# Side-chain changes in a minibinder against a Cytophagia sigma subunit

The starting design is an 85-residue minibinder whose three helices lie against a largely helical surface of its target, RNA polymerase subunit sigma from Cytophagia.

Target sequence, possibly a single domain: MTDEQAMQAVSEGDLDKAAILYERYKKSLLNFFLYRQSSRDIARDLTQQVFLRLLRYRHTFREGAVFRTWIYELARNIYNDHLKTLRHHTNEFPDILLEEDESEAYHQRLHQALELLPDSYREVLLLSRFQNMSYEEIGQVLGLSVANVKVRAFRGLQKLRELYFQIND

Starting design: GLSERRRRSIDIIFDAEMALKNKDELKAVDPDDENDEVTPEEAGDDSLDDLREYKRYLRENKDELLAIANDPEIRRAADEFFGLR

In silico complex, binder last:
Amino acid sequence: MTDEQAMQAVSEGDLDKAAILYERYKKSLLNFFLYRQSSRDIARDLTQQVFLRLLRYRHTFREGAVFRTWIYELARNIYNDHLKTLRHHTNEFPDILLEEDESEAYHQRLHQALELLPDSYREVLLLSRFQNMSYEEIGQVLGLSVANVKVRAFRGLQKLRELYFQIND
Amino acid sequence: GLSERRRRSIDIIFDAEMALKNKDELKAVDPDDENDEVTPEEAGDDSLDDLREYKRYLRENKDELLAIANDPEIRRAADEFFGLR
């Protein structure tokens, strides 16, 4: 059963199919919010809110739409709404979990470099590498042209490399 | 600081990220055609210079980047470096 078939069934009232989508996307959505410097508890709450919003707005999923981009558009909207309730930044202690991988000296240095990277570059690189999105998909999620995504990926990697080698000084 | 050998290894890993993500575009690049022209429509709101530099990077490094993208040991090293394994 494809994601689109499951979401179509949900929109037609078979709400049990939302559990299939939840199991497929819960980990990647959790990481989406964690990469935006949310605490783990906040990231869990926002992930749950994505699925509540999926159910509430299930009829807005149009025929021919791509579910993956649609659900990340919801996730971005939920994150932006969350920011409106804050004082301009997340108030969380450092809990940077890009994946469930073990922390090593190289991974710690990479995480520090990613924190120093401008948000616009970091968002593109994280979606590209950890969500394995095409530049077209990233452009749809972030509201950017494909050309802008390519440039941000290129410049972001250049800057990330510079930061990575600077941290040991 | 890092040793020269370790620096080169990490540089290759950053090139691998670009190569893997742009593999289809790389295959279409003609390394002998130095026309890196960018239309205003293609660039959108971005600097034309930035997009020209991106295209030049792919063109000038096509063979190396494709070799990197097709090397399973470099792919594994890049995955481990970025925390995917």
């Amino acid at each position: 059963m494809t994601d689109e078939q499951a979401m179509q069934a949900v929109s037609e009232g078979d709400l049990d199919k939302a559990a299939i989508l939840y199991e497929r996307y819960k980990k990647s959505l959790l990481n989406f919010f964690l990469y935006r410097q949310s605490s783990r508890d906040i990231a869990r709450d926002l992930t749950q809110q994505v699925f509540l919003r999926l159910l509430r707005y299930r009829h807005t999923f149009r025929e021919g739409a791509v579910f993956r981009t649609w659900i990340y558009e919801l996730a971005r909207n939920i994150y932006n709404d969350h920011l409106k309730t804050l004082r301009h930044h997340t108030n969380e202690f450092p809990d940077i979990l890009l994946e469930e991988d073990e922390s090593e000296a190289y991974h710690q240095r990479l995480h520090q470099a990613l924190e120093l990277l401008p948000d616009s570059y970091r968002e593109v690189l994280l979606l590209s590498r950890f969500q394995n999105m095409s530049y077209e998909e990233i452009g749809q999620v972030l509201g950017l042209s494909v050309a802008n995504v390519k440039v941000r990926a290129f410049r972001g990697l250049q800057k990330l490399r510079e930061l990575y080698f600077q941290i040991n000084d | 600081g890092l040793s020269e050998r370790r620096r080169r290894s990490i540089d290759i890993i950053f090139d691998a990220e670009m190569a893997l993500k742009n593999k289809d575009e790389l295959k279409a690049v003609d390394p002998d055609d130095e026309n890196d022209e960018v239309t205003p429509e293609e660039a959108g709101d971005d600097s034309l210079d930035d997009l020209r530099e991106y295209k030049r990077y792919l063109r000038e490094n096509k063979d190396e980047l494709l070799a990197i993208a097709n090397d399973p040991e470099i792919r594994r090293a890049a995955d481990e470096f970025f925390g995917l394994r």

All structures and outcomes here are computed, and none has been checked by experiment.

Binder helix 1 lays I10, F14 and M18 along the target stretch from F154 to F165. Helix 2 covers target V151 and F154, while helix 3 sets F81 and F82 against target L110. Salt bridges reach target R129, K150 and R155. Each trial modifies, and is compared with, the parent sequence, meaning the best design up to that point.

## Trial 1: D46A

Binder D46, a loop residue resting against target N148, becomes alanine. The modelled interface improves greatly, and the change is carried forward. A46 touches target A147 as well as N148, and its neighbour D45 gains hydrogen bonds to target S145 and N148. A smaller, uncharged side chain probably lets the loop settle closer.

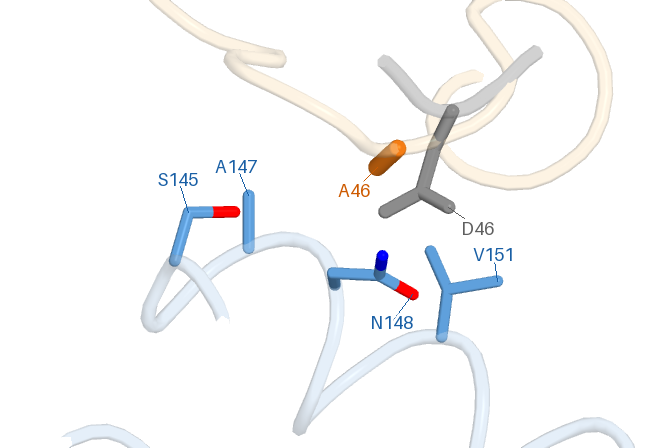
D46A, with the old side chain in gray, the new one in orange, and target S145, A147, N148 and V151 in blue. Dashes in these pictures mark polar contacts in a single prediction; a bond that most other predictions lack is treated as absent in the text.

## Trial 2: K21Q and A46V

Glutamine replaces helix 1 residue K21, which hydrogen-bonds to target N132 and the backbone of S128 and M133. Valine replaces A46, beside target A147 and N148. The variant ranks lower and is dropped. Q21 makes only a backbone hydrogen bond to target Y135, while V46 adds contact with target V151. Either the lost lysine bonds or crowding in the loop could be responsible.

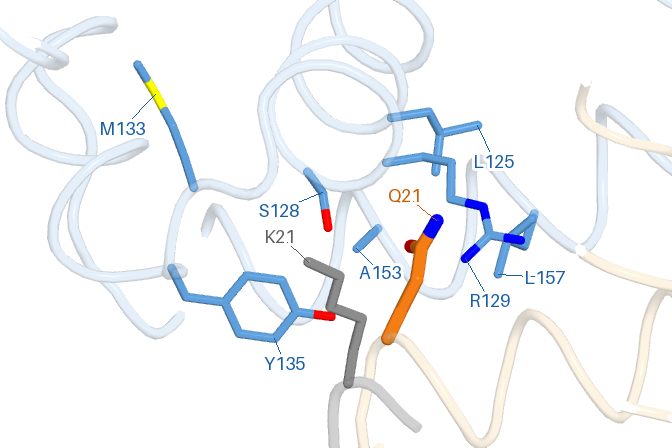
K21Q among target residues including S128, M133 and Y135.

## Trial 3: G83A

G83, in the binder's final loop, grazes target H107 and is changed to alanine. The ranking is essentially unchanged, so the parent sequence stays. The A83 backbone hydrogen-bonds to H107, and binder L84 trades target R129 for Y35, rearrangements that seem to bring no net benefit.

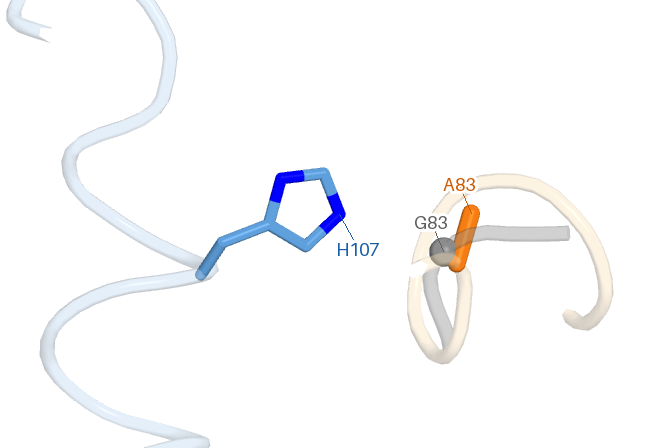
G83A beside target H107.

## Trial 4: L2Q

Near the binder's N terminus, L2 lies against target R109 and F165. With glutamine in its place, predicted affinity is about the same, and leucine is retained. Q2 finds no lasting partner, and binder R6 loses touch with target Y106, suggesting that these peripheral contacts contribute little here.

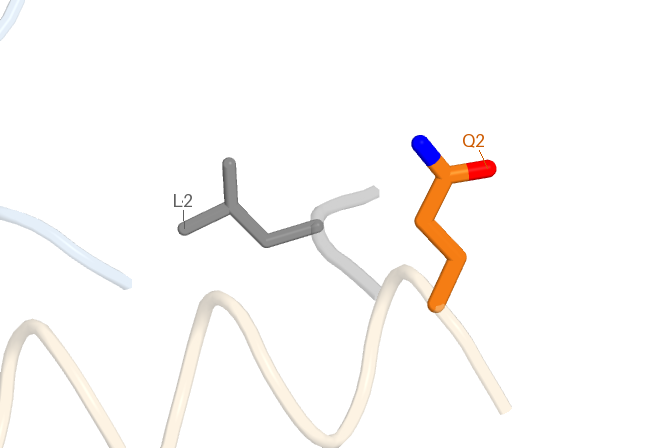
L2Q, with the old binder overlaid on the new pose and no target residue near enough to draw.

## Trial 5: D45F and L84Q

Two binder loops change together. D45, hydrogen-bonded to target S145 and N148, becomes phenylalanine, and L84, against target R129 and F130, becomes glutamine. The modelled interface deteriorates sharply, and neither change is kept. F45 only brushes its former partners, while Q84 bonds to the R129 backbone but leaves F130. A phenyl ring cannot reproduce aspartate's hydrogen bonds, a plausible cause, although the loss of leucine's nonpolar contact may also matter.

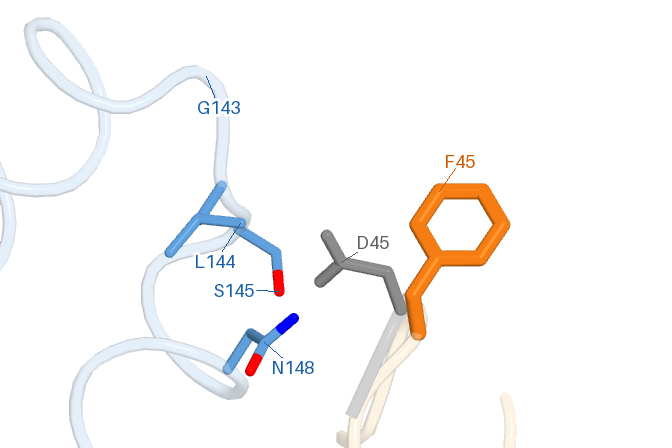
D45F near target G143, L144, S145 and N148.

## Trial 6: M18F

Binder M18, on helix 1, sits against target F154 and L157 and becomes phenylalanine. This variant is predicted to bind more tightly and becomes the parent sequence. F18 has the same partners; elsewhere, binder L51 gains contact with target A147 and binder R6 loses target Y106. The rigid ring probably fills this hydrophobic patch better than flexible methionine.

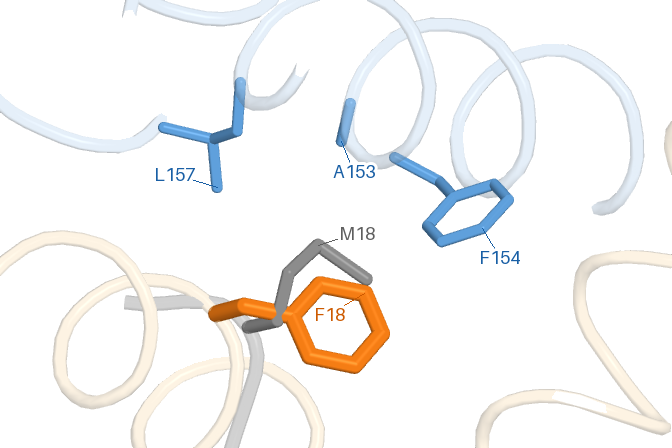
M18F with target A153, F154 and L157.

## Trial 7: R6E and G83A

Helix 1 residue R6, now without a stable target contact, becomes glutamate, and G83, at the edge of target H107, again becomes alanine. The predicted effect is positive, and both changes are carried forward. E6 lies against target Y106 and hydrogen-bonds to it, whereas A83 still only skims H107. Binder L84 moves from target R129 to Y35 and H111, and binder L2 reaches target Y164. The earlier neutral result for G83A points toward E6, but R6E is not tested alone, so the gain belongs to the pair.

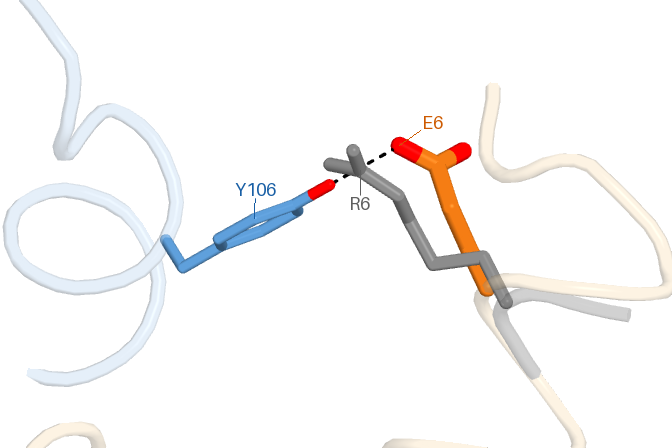
R6E beside target Y106.

## Trial 8: E53Y

Tyrosine replaces helix 2 residue E53, which touches target F154 and forms a salt bridge with R155. The variant ranks level with the parent sequence and is not adopted. Y53 lies against both residues, so contact with its ring may offset the lost charge pairing.

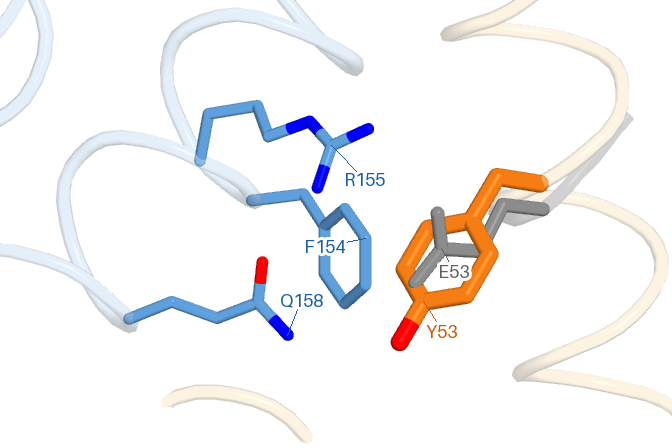
E53Y with target F154, R155 and Q158.

## Trial 9: D45T

Binder D45, the loop's link to target S145 and N148, becomes threonine. Predicted affinity holds steady, and aspartate stays. T45 hydrogen-bonds to both residues, which suggests that a small polar group suffices here without a negative charge.

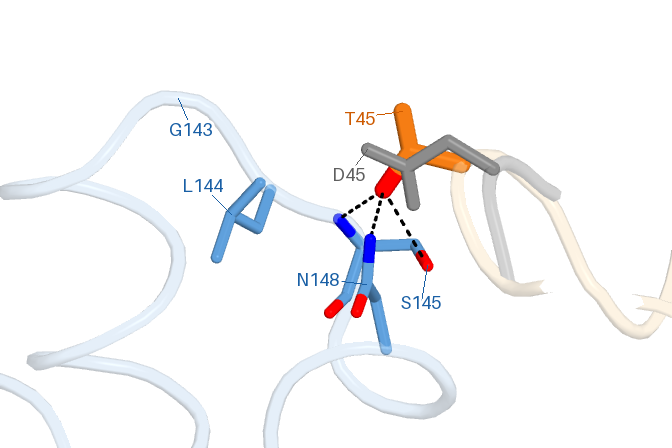
D45T near target G143, L144, S145 and N148.

## Trial 10: L51F

On helix 2, L51 contacts target A147 and V151 and is changed to phenylalanine. The modelled interface is of similar quality, leaving the parent sequence in place. F51 meets the same residues, so the extra bulk apparently fits without adding useful contact.

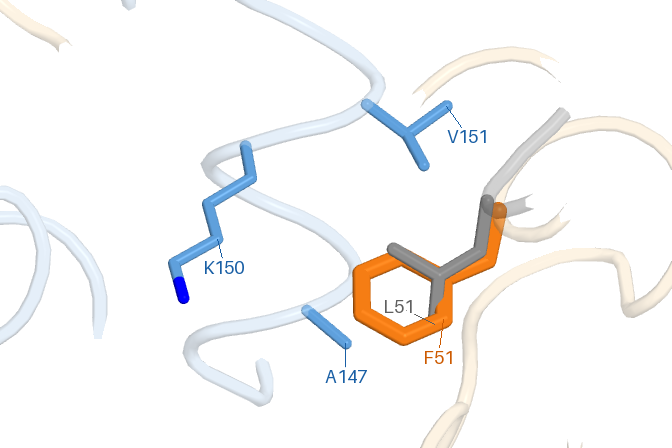
L51F with target A147, K150 and V151.

## Trial 11: F18Y and F82L

Binder F18, against target F154 and L157, becomes tyrosine, while helix 3 residue F82, against target L110 and R129, becomes leucine. Predicted affinity decreases steeply, and the pair is discarded. Both new residues keep those partners, although binder L2 loses contact with target Y164 and binder E6 no longer lies against target Y106. The contacts do not clearly explain so large a drop. A partly buried hydroxyl at 18 or a poorly filled space at 82 could each contribute.

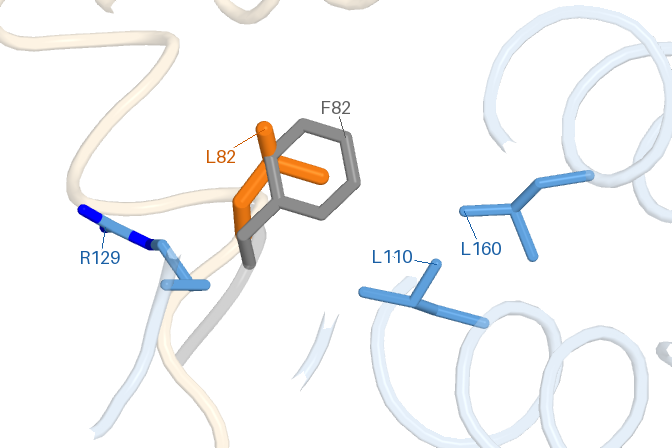
F82L with target L110, R129 and L160.

## Trial 12: E17M

Methionine replaces helix 1 residue E17, which touches target L157 and R129 and forms a salt bridge with the latter. The predicted effect is neutral, and glutamate remains. M17 still touches both, though the bridge is gone, as is the backbone bond from binder A78 to R129. Covering this surface may matter as much as pairing the charges.

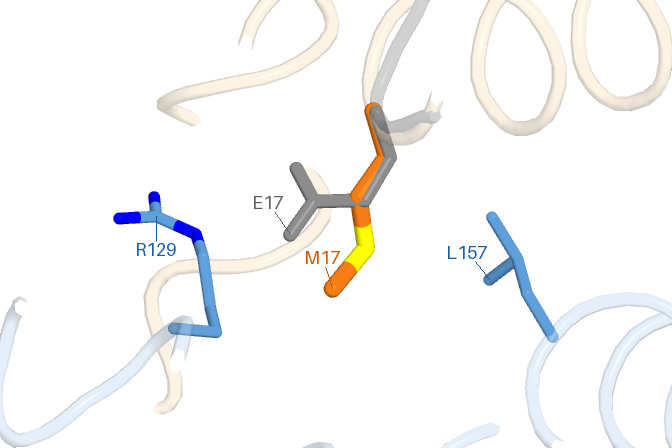
E17M beside target R129 and L157.

## Trial 13: R85A

The binder's last residue, R85, makes only glancing contact with target I96, E99, D101 and H111. Shortening it to alanine hardly moves the ranking, and the change is not kept. A85 has no persistent partner, and binder L84 loses target Y35. The terminal side chain appears dispensable.

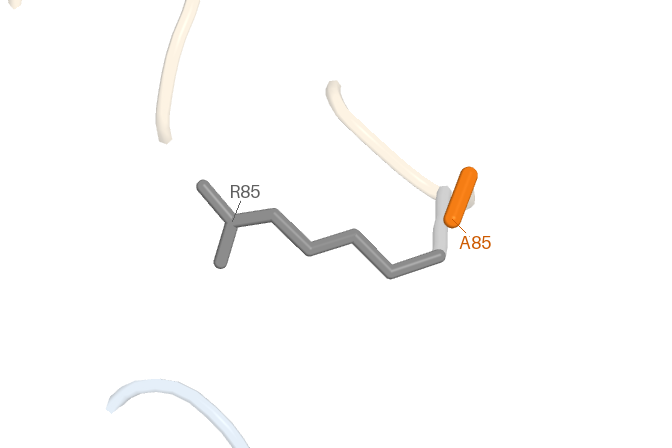
R85A, with the old binder superposed on the new pose and no target residue within drawing range.

## Trial 14: D50W

Helix 2 residue D50, which rests on target V151 and pairs with the charge of R155, becomes tryptophan. The variant is predicted to bind about as tightly as the parent sequence, which stands. W50 lies against both residues. As at position 53, a broad ring may compensate for a lost salt bridge.

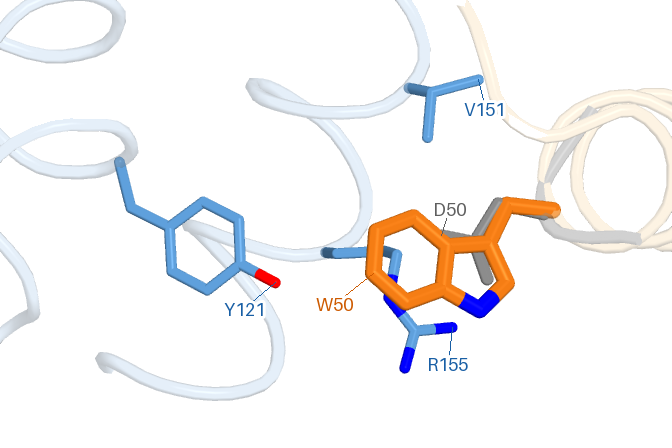
D50W with target Y121, V151 and R155.

## Trial 15: F82Q

Binder F82, seated on target L110 and R129, becomes glutamine. The variant ranks far lower and is rejected. Q82 keeps both partners and adds a hydrogen bond to R129, but binder A78 loses its backbone bond to that arginine, and binder L2 and L84 lose target Y164 and H111, respectively. A polar amide is probably a poor substitute for a large nonpolar ring here. This makes F82L a plausible, though unproven, cause of the drop in trial 11.

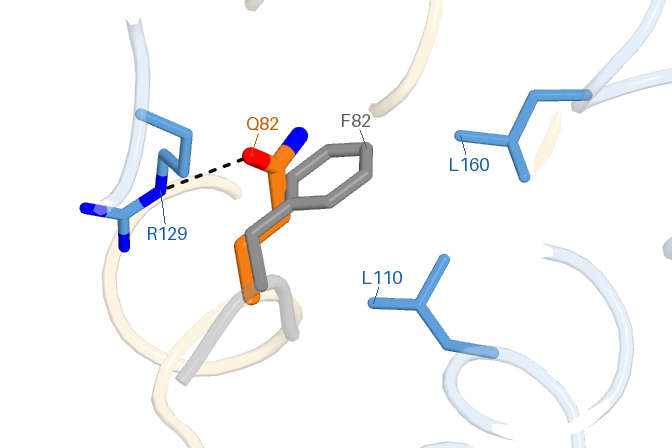
F82Q with target L110, R129 and L160.

## The design combining R6E, M18F, D46A and G83A

The best design overall is the one from trial 7. It ranks far higher than the starting design, and its interface is predicted with confidence.

Final sequence: GLSERERRSIDIIFDAEFALKNKDELKAVDPDDENDEVTPEEAGDASLDDLREYKRYLRENKDELLAIANDPEIRRAADEFFALR

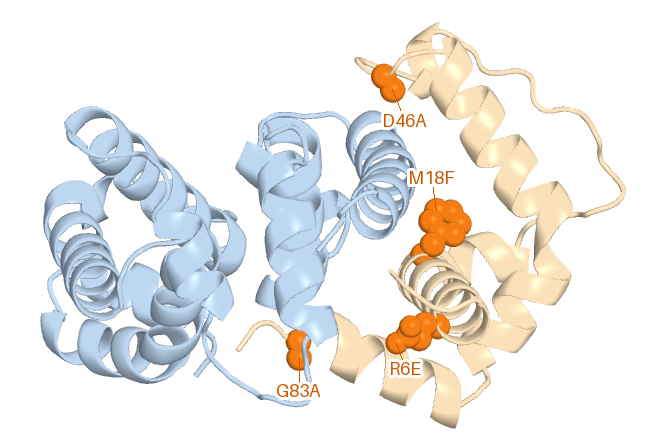
The final complex, with the target in pale blue, the binder in pale orange and the side chains that differ from the start as orange spheres.

Against this target, the predictions favor a hydrophobic centre with aromatic side chains: phenylalanine at binder position 18, against target F154 and L157, and at 82, against target L110 and R129. Binder I10, F14, Y54, Y57 and F81 extend that surface, though no trial tests them. The loop facing target S145 to N148 is best served by alanine at 46 and a small hydrogen-bonding residue, aspartate or threonine, at 45. Glutamate at 6, facing target Y106, is favored together with alanine at 83.

Binder positions 2, 17, 50, 51, 53 and 85 each tolerate the replacement tried, even where a salt bridge is lost. The predictions argue most clearly against aspartate at 46 and glutamine at 82. They also disfavor K21Q with A46V, D45F with L84Q, and F18Y with F82L. Because those changes are tested only in pairs, the cautious choice is to avoid each of them, keeping lysine at 21 and leucine at 84.